The chemical problem at this site is one of mixed demands. The target offers a strand where acidic, basic, polar and greasy side chains follow one another closely, and beside it lie helices with both oily and polar faces. A binder has to satisfy charge in one place and bury hydrophobic surface a few ångströms away. The target is an Lrp/AsnC family transcriptional regulator from Sphingomonadaceae, one of a large family of prokaryotic DNA-binding proteins.

Here is the target sequence, which may be one domain of the protein: MTLGALDRKILDRLQQNGRISNVALAEQIGMSPSPCLRRLKQLEDSGVIKGYTAILDRVAVGQGLLAFVEVKVPQVPGEPIIERFSEAVLREPAIVGCYVTAGQFDFLLKVVTADMLSYGQLAQNVILRLPGVQDTRTTFVLETIKETTAVPITA

And here is the 72-residue minibinder we start from: MRLTAFMTLRRKKDDDDDEEEIELTITIIVIGKNGEEPVATGTYRLKLGEDNEKILKLMTEFYEAAKEIRKQ

The two are predicted to dock like this:
Amino acid sequence: MTLGALDRKILDRLQQNGRISNVALAEQIGMSPSPCLRRLKQLEDSGVIKGYTAILDRVAVGQGLLAFVEVKVPQVPGEPIIERFSEAVLREPAIVGCYVTAGQFDFLLKVVTADMLSYGQLAQNVILRLPGVQDTRTTFVLETIKETTAVPITA
Amino acid sequence: MRLTAFMTLRRKKDDDDDEEEIELTITIIVIGKNGEEPVATGTYRLKLGEDNEKILKLMTEFYEAAKEIRKQ
């Protein structure tokens, strides 16, 4: 799917306000409401817009501990270790991101818990027991300066 | 002045033991004008199961110490 200039304006406005009305959106980008709605549906159907959700303040909802965990998972010939690791990660709600990384570690996990007690229990009962895990390195976030779900969309 | 703090957990045993042994390393580094300088580091050999409360206590003390140093 090829994105035009108006598509980029639609996406940018939606990232700023996902509750914007179709009429208001059309006005802001200089489209008639009917073509705007059709194009918005095309962006949704194509998967360019993956969905709509609320953005929460983690501290306000009692989930104030944020940590990043680098994980080493050595390969074992003949075993589907990475598949089992991935399945276990997908089942754990406190792991809110998991990325294959370059360097000395194999994965980076983004972890959100209520506090240090919850993190300690998660580390002992879940993270250290993930399939194939040998080494982990946890970096606790002490202060969040910037955190956004937005994807830069310019011109 | 900036600081960084991290905690390393490493498995030190085979999976056949009843209690998994881990190595917990706690490191706090101050990053100043002259580069990185370690302020505190400790390494502990602990057993999952037996030492769960001690592991939690060490993690908590590390986190609170890092937060306190950040305020300074």

Everything I describe is computed: the structures are models, and each verdict comes from a score on a predicted interface, not from an assay. The starting design has no reliably placed pose, so at first we have no contacts to reason from.

The first round carries two mutations, threonine 8 to aspartate and leucine 9 to methionine, both on the binder's first strand. Regarding the target, the double variant is predicted to be a far better binder than the starting design, and it becomes the current lead. In the model, binder Asp8 lies against target Arg137 and forms a salt bridge with it. Binder Met9 sits against target Leu128 and pairs backbone to backbone with target Thr136. Opposite charges plausibly help at position 8, but the two mutations arrive together, so neither can claim the gain.

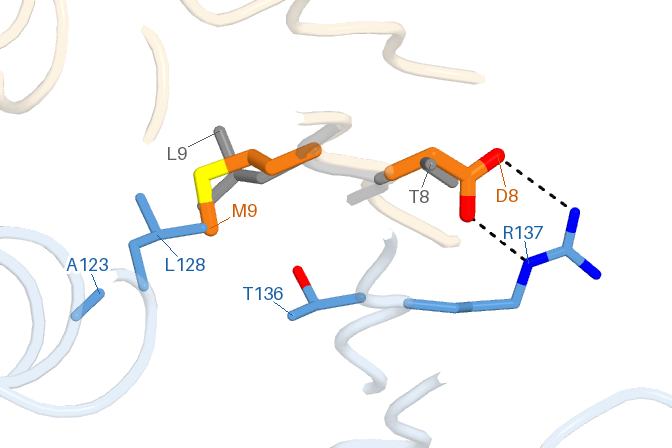
Threonine 8 to aspartate and leucine 9 to methionine, with target Ala123, Leu128, Thr136 and Arg137; old side chains are gray, new ones orange and target residues blue. Each close-up shows one of several predicted models, with close polar atoms joined by dashes; the text follows the consensus of the predictions, so the two can differ.

Next come three mutations: methionine 7 to tyrosine and arginine 10 to serine on the first strand, and isoleucine 55 to serine on the binder's first helix. What this trio does, basically, is reduce predicted binding, and by a large margin, so the current lead stays. Tyr7 keeps the old backbone pairing with target Thr138 and the contact with target Phe140, but loses the side-chain contact with Thr138. At position 10, a salt bridge with target Asp135 shrinks to a hydrogen bond. Ser55 loses its predecessor's hold on target Gln124, and nearby Leu56 comes away from target Leu117. Serine is small and uncharged, which probably suits neither of its two positions.

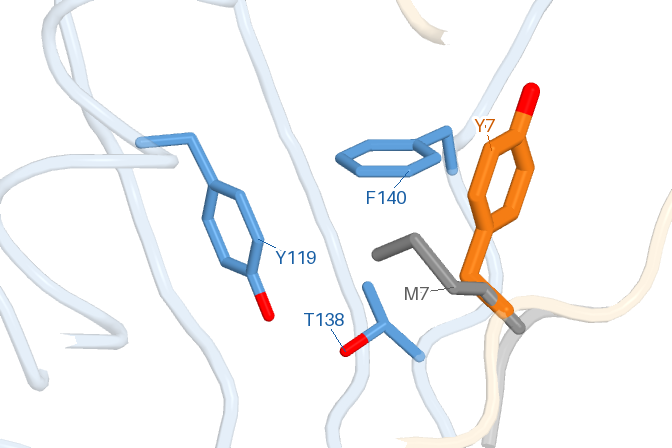
Methionine 7 to tyrosine, with target Tyr119, Thr138 and Phe140.

From the same lead, we now try methionine 7 to glutamate, leucine 56 to phenylalanine on the helix, and arginine 70 to tyrosine near that helix's end. The interface with the target after these mutations is plausibly much less stable, and the lead is unchanged. The model no longer places the binder with confidence, so there are no new contacts to read. In the lead, Met7 touches target Thr138 and Phe140, Leu56 touches target Leu117, and Arg70 pairs with target Glu143. A charged glutamate is an unlikely partner for Phe140, though the round can't isolate that effect.

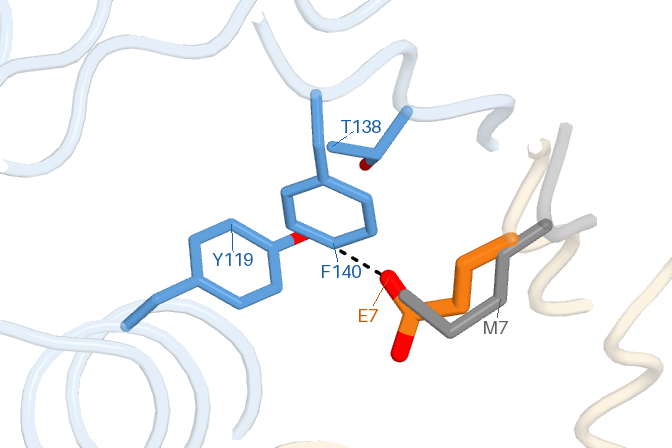
Methionine 7 to glutamate, with target Tyr119, Thr138 and Phe140.

The next pair is aspartate 8 to glycine on the strand and glutamate 20 to lysine in a loop. The binder bearing both is predicted to engage the target far less tightly than the current lead does, so it is set aside. Again the confident pose disappears. Before the change, Asp8 and Glu20 form salt bridges with target Arg137 and Arg129. Glycine has no side chain to offer an arginine, and lysine brings a like charge, so both changes plausibly hurt.

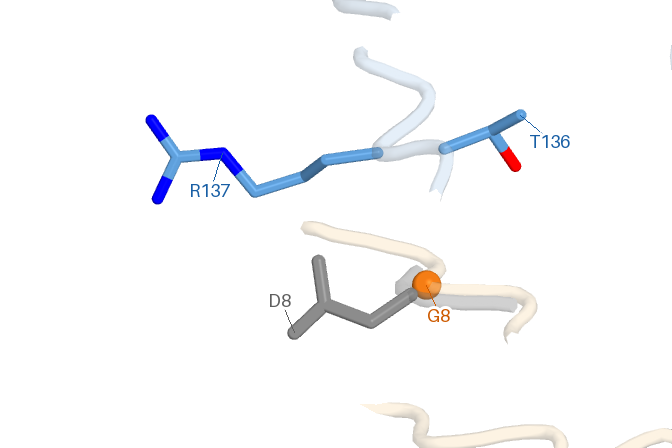
Aspartate 8 to glycine, with target Thr136 and Arg137.

Now leucine 3 to tyrosine, at the start of the first strand, together with methionine 59 to threonine on the helix. Regarding the target, this variant is predicted to be a worse binder than the current lead, which remains in place. Position 3 only grazes target Leu142 before and after. At position 59, methionine's contact with target Met116 fades to a light touch. Threonine is shorter and more polar, a likely reason for the weaker contact. Elsewhere, binder Leu48 leaves target Leu128 while Arg11 moves onto it.

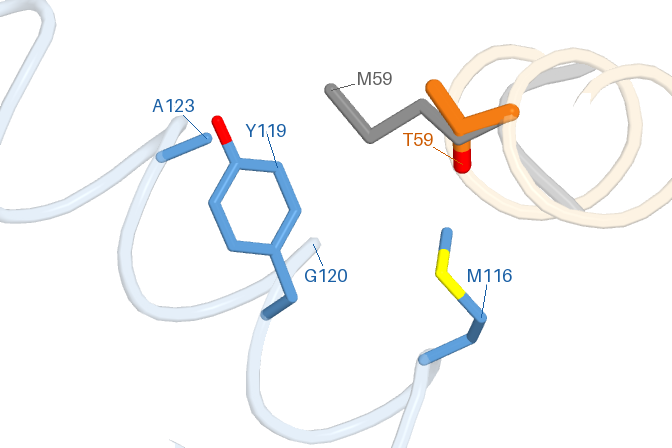
Methionine 59 to threonine, with target Met116, Tyr119, Gly120 and Ala123.

The next round combines methionine 7 to leucine, arginine 11 to lysine, also on the first strand, and leucine 48 to lysine in a loop. What the trio does, basically, is reduce predicted binding severely, and the lead holds. Leu7 keeps its backbone pairing with target Thr138 and its contact with Phe140, but not the side-chain contact with Thr138. Lys11 keeps its hydrogen bonds to the target backbone at Leu128 and Gln134. Leu48 used to rest on target Gln124 and Leu128, whereas Lys48 sits near target Arg129. That repulsion between like charges is a plausible part of the loss.

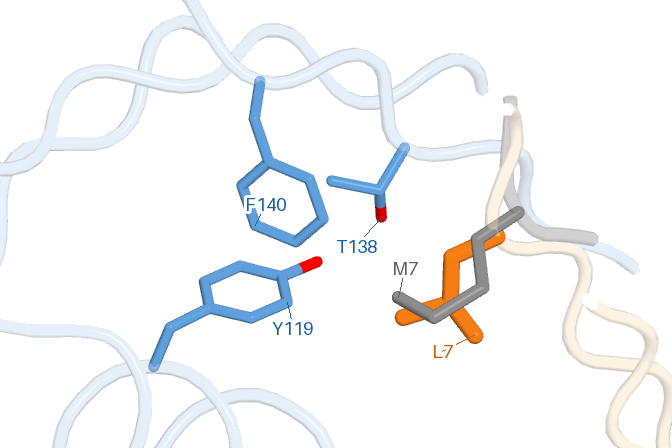
Methionine 7 to leucine, with target Tyr119, Thr138 and Phe140.

Two strand mutations follow, aspartate 8 to threonine and arginine 10 to lysine. The interface with the target after them is plausibly less stable, so we keep the lead. Both new side chains still touch their old partners, target Arg137 and Asp135, but both salt bridges are gone. Threonine has no charge to set against Arg137. Lysine does keep its positive charge, so charge alone doesn't account for what happens at position 10.

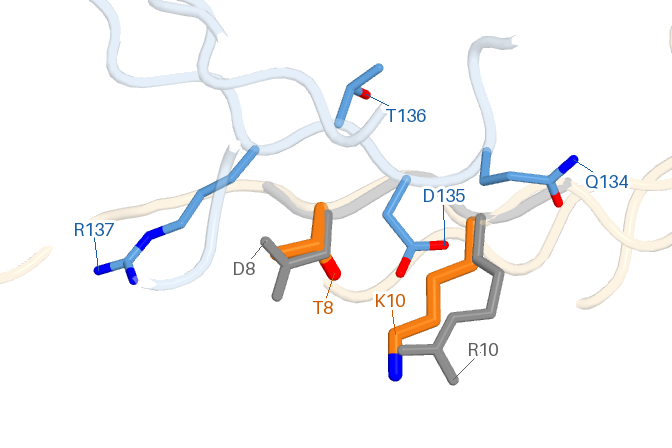
Aspartate 8 to threonine and arginine 10 to lysine, with target Gln134, Asp135, Thr136 and Arg137.

Next, methionine 7 to leucine returns, this time with asparagine 52 to lysine on the helix. The binder bearing this pair is predicted to engage the target more tightly than the lead does, and it becomes the current lead. Leu7 retains every contact methionine made: the backbone pairing with target Thr138, and side-chain contact with Thr138 and Phe140. Asn52 used its side chain on target Gln124, while at Lys52 the binder's backbone makes the hydrogen bond instead. These contacts don't really explain the gain. They do show leucine fitting at position 7 in this setting.

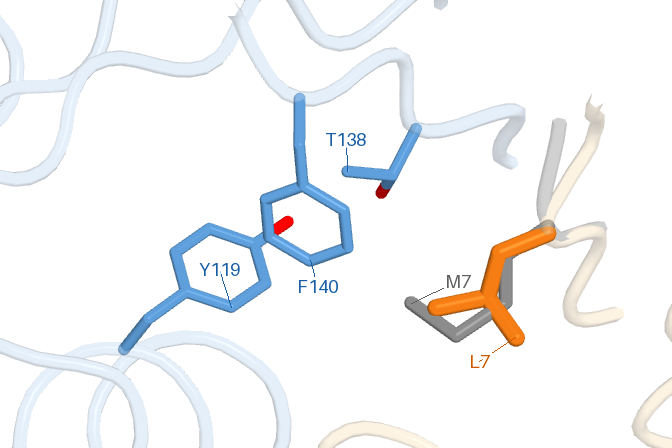
Methionine 7 to leucine, with target Tyr119, Thr138 and Phe140.

From this new lead we try leucine 7 back to methionine, with leucine 46 to glycine on the third strand. Regarding the target, this variant is predicted to be a far worse binder than the lead, and it goes no further. Met7 keeps the backbone pairing and target Phe140 but loses its side-chain contact with Thr138. Residue 46 has no steady target contact either way. Glycine there removes a hydrophobic side chain, which may disturb the binder itself, but the contacts can't confirm that.

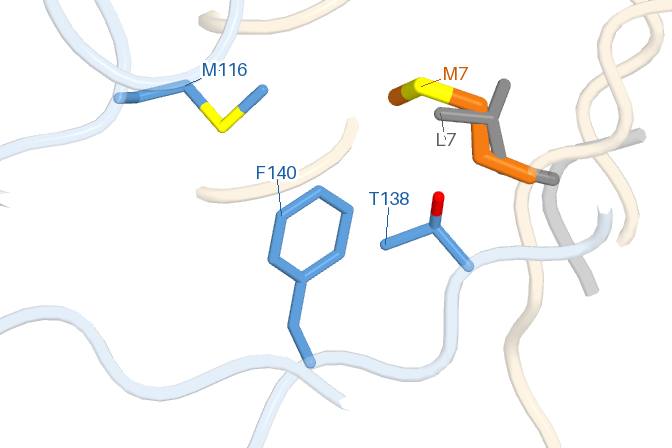
Leucine 7 to methionine, with target Met116, Thr138 and Phe140.

Now two neighbors on the first strand change, arginine 10 to histidine and arginine 11 to isoleucine. What the pair does, basically, is leave predicted binding about as it was, and the lead is retained. His10 gives up the salt bridge with target Asp135 but forms a hydrogen bond to it and also touches Gln134. Ile11 loses the side-chain hydrogen bond to the backbone of target Leu128, and gains contact with Leu128 and Val133. Polar contact traded for hydrophobic contact may roughly balance here.

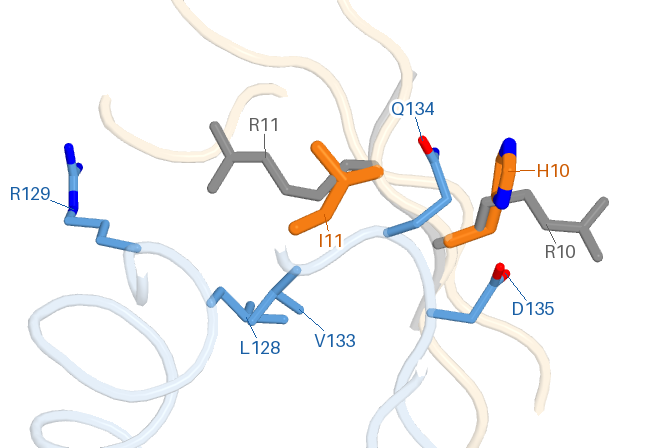
Arginine 10 to histidine and arginine 11 to isoleucine, with target Leu128, Arg129, Val133, Gln134 and Asp135.

The next pair is leucine 7 to phenylalanine and lysine 52 to threonine. The interface with the target after these mutations is plausibly far less stable, so the lead stands. Phe7 keeps the backbone pairing with target Thr138 and the contact with Phe140, but loses Thr138's side chain. Thr52 actually gains side-chain contact with target Gln124. Meanwhile binder Ile55 leaves Gln124 and Phe62 leaves Phe140. The larger aromatic ring at position 7 may crowd its surroundings.

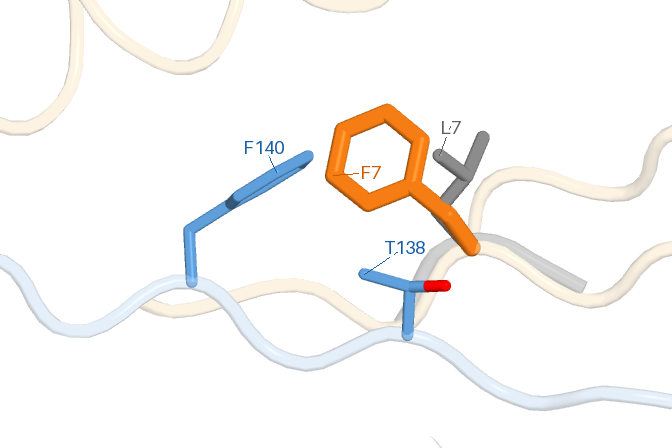
Leucine 7 to phenylalanine, with target Thr138 and Phe140.

We turn to phenylalanine 6 to glutamate on the first strand, with glutamate 20 to alanine in the loop. The binder bearing both is predicted to engage the target less tightly than the lead does, and isn't carried forward. Glu6 still touches target Arg137 and adds a salt bridge. Ala20 loses the one to target Arg129, although binder Asp18 picks up a replacement. So charge pairing is not obviously poorer. Losing phenylalanine's hydrophobic bulk may matter more.

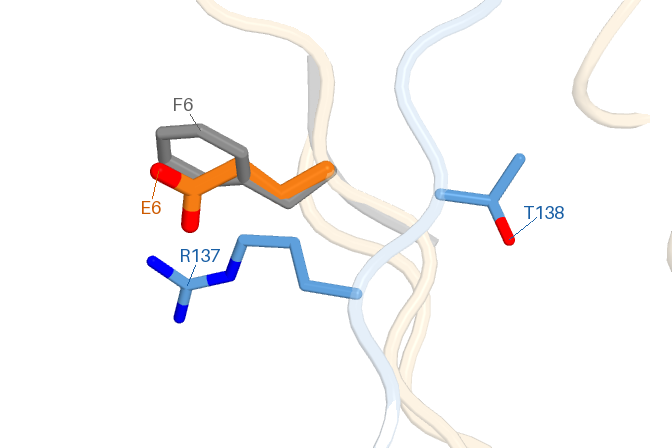
Phenylalanine 6 to glutamate, with target Arg137 and Thr138.

Three mutations come next: leucine 7 to tyrosine, arginine 10 to phenylalanine, and lysine 52 to threonine. Regarding the target, the triple variant is predicted to be a far worse binder than the lead, which we keep. No reliable placement survives, so the new side chains can't be read. What is at stake is Leu7's contact with target Thr138 and Phe140, Arg10's salt bridge with Asp135, and Lys52's backbone hydrogen bond to Gln124. Phenylalanine cannot replace arginine's charge, one likely contributor.

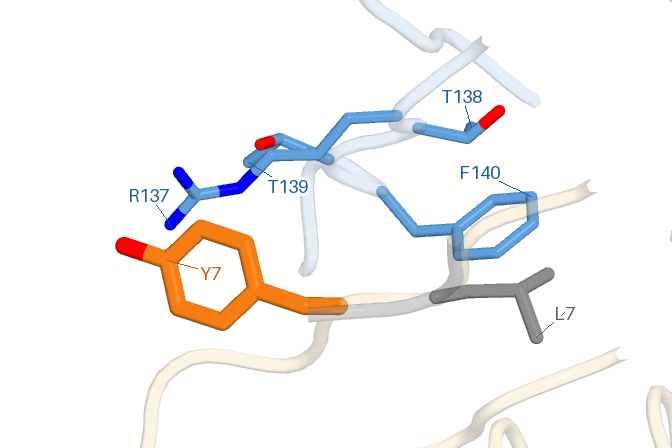
Leucine 7 to tyrosine, with target Arg137, Thr138, Thr139 and Phe140.

On the helix, we now have leucine 56 to methionine and methionine 59 to phenylalanine. What they do, basically, is reduce predicted binding, so the lead is unchanged. Locally, contacts increase: Met56 touches target Leu117 and Gly120, and Phe59 reaches Met116, Tyr119, Gly120 and Ala123. But binder Leu7 loses its side-chain contacts with target Thr138 and Phe140. The bulkier ring at 59 may gain its contacts at the strand's expense.

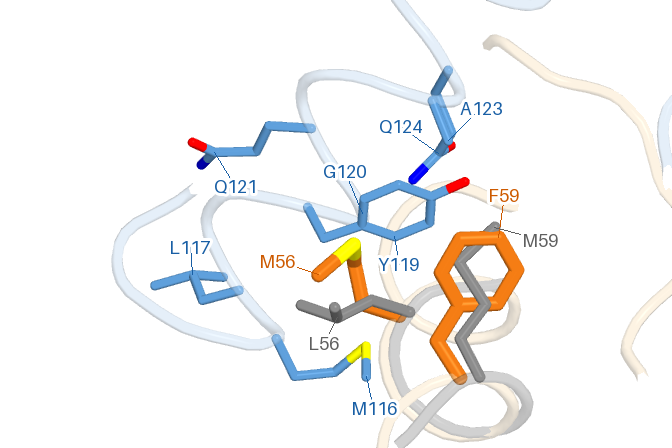
Leucine 56 to methionine and methionine 59 to phenylalanine, with target Met116, Leu117, Tyr119, Gly120, Gln121, Ala123 and Gln124.

Next, glutamate 20 to isoleucine in the loop and lysine 67 to valine late in the helix. The interface with the target after this pair is plausibly about as stable as before, and the lead stays. Ile20 gives up the salt bridge but still lies against target Arg129. Position 67 only skims target Leu142 in both versions. Isoleucine's hydrophobic contact may offset the lost charge pairing.

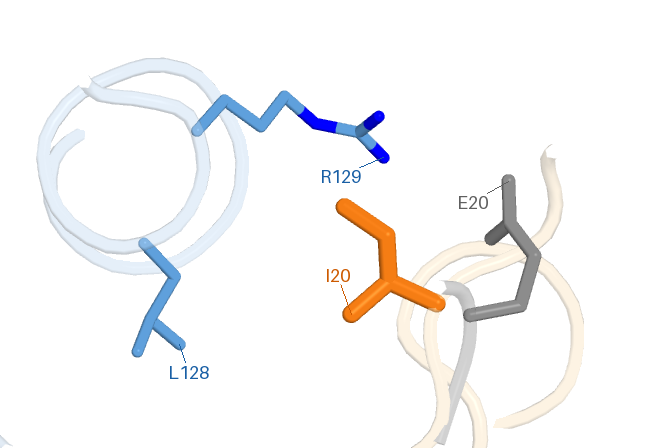
Glutamate 20 to isoleucine, with target Leu128 and Arg129.

Now phenylalanine 6 to tryptophan, with isoleucine 55 to valine on the helix. The binder bearing both is predicted to engage the target less tightly than the lead does, so we leave it behind. Trp6 still touches target Arg137, and Val55 still touches Gln124. The visible loss is at binder Leu7, whose side chain leaves target Thr138 and Phe140. Tryptophan's extra size next door could be responsible, but valine is also present.

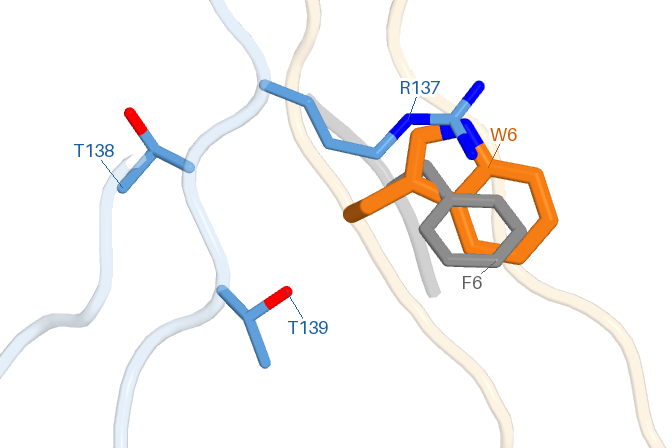
Phenylalanine 6 to tryptophan, with target Arg137, Thr138 and Thr139.

The next trio is arginine 11 to lysine on the strand, with threonine 60 to isoleucine and arginine 70 to histidine on the helix. Regarding the target, this variant is predicted to be a better binder than the lead, and it takes over. Lys11 hydrogen-bonds to the target backbone at both Leu128 and Val133, and also touches Leu128. Ile60 only grazes target Met116, as threonine did. His70 keeps arginine's contact with target Leu142 and adds a hydrogen bond to Glu143. The extra polar contacts plausibly help, but the credit can't be divided.

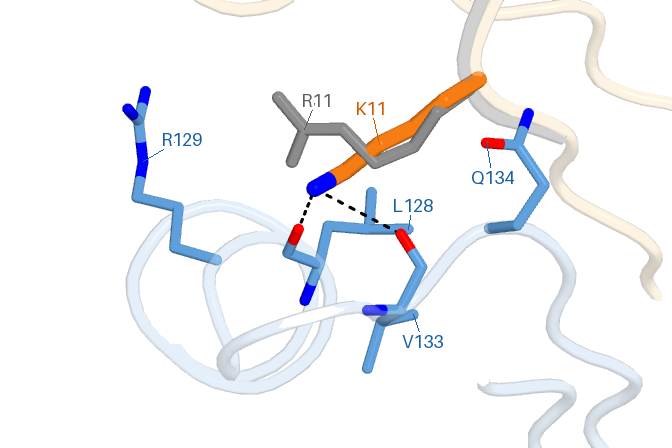
Arginine 11 to lysine, with target Leu128, Arg129, Val133 and Gln134.

Then leucine 3 to isoleucine on the first strand, leucine 24 to isoleucine on the second, and asparagine 34 to serine in a loop. What these do, basically, is leave predicted binding about as it was, and the lead is kept. Ile3 sits more firmly on target Leu142 than leucine did. Positions 24 and 34 have no steady target contact before or after. One firmer hydrophobic contact at the edge evidently adds little to the prediction.

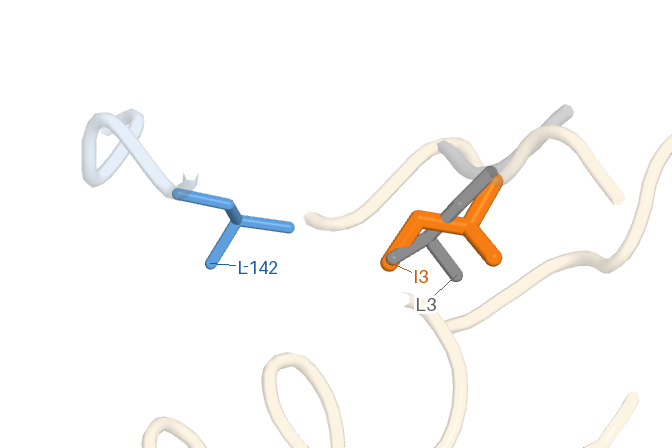
Leucine 3 to isoleucine, with target Leu142.

That was the last round, so the best design overall is the one with Lys11, Ile60 and His70, predicted to be far better than the start: MRLTAFLDMRKKKDDDDDEEEIELTITIIVIGKNGEEPVATGTYRLKLGEDKEKILKLMIEFYEAAKEIHKQ

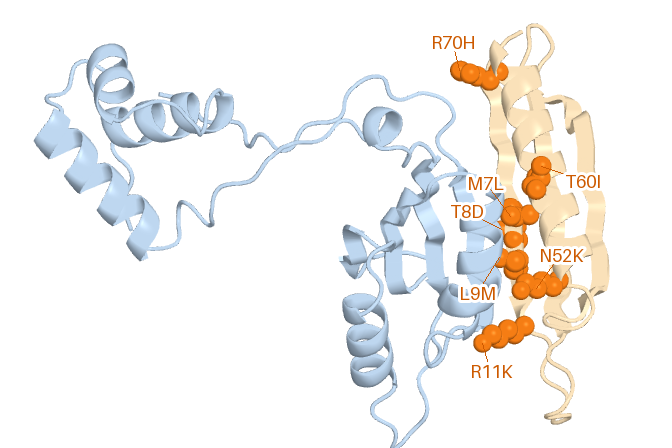
The whole final complex, target pale blue and binder pale orange, with side chains that differ from the start as orange spheres.

So what does this target want from a binder? The predictions favor a first strand that pairs with the target's backbone while its side chains meet alternating demands. Position 8 favors aspartate, facing target Arg137; glycine and threonine both appear in weaker designs. Position 10 favors a side chain that can engage target Asp135. Arginine does so in the final design and histidine holds level, while serine, lysine and phenylalanine all sit in losing combinations. Position 7 wants an uncharged, flexible aliphatic side chain near target Phe140: leucine is in the best design, methionine served an earlier lead, and tyrosine, phenylalanine and glutamate come only with large losses. At position 6, phenylalanine is safer than glutamate or tryptophan. Position 11 is more forgiving, since arginine, lysine and isoleucine all have acceptable settings.

On the helix, the predictions favor moderate hydrophobic residues: isoleucine at 55, leucine at 56, methionine at 59. Tyr63 touches target Leu65, Met116, Phe140 and Leu142, but no round tests it. Near the end, histidine 70 suits target Leu142 and Glu143.

As for what to avoid, be wary of positive charge near target Arg129, small polar residues where the helix needs grease, and bulk that may cost the strand its contacts. Nearly every one of these lessons comes from mutations made together, so treat them as good first guesses to test one at a time.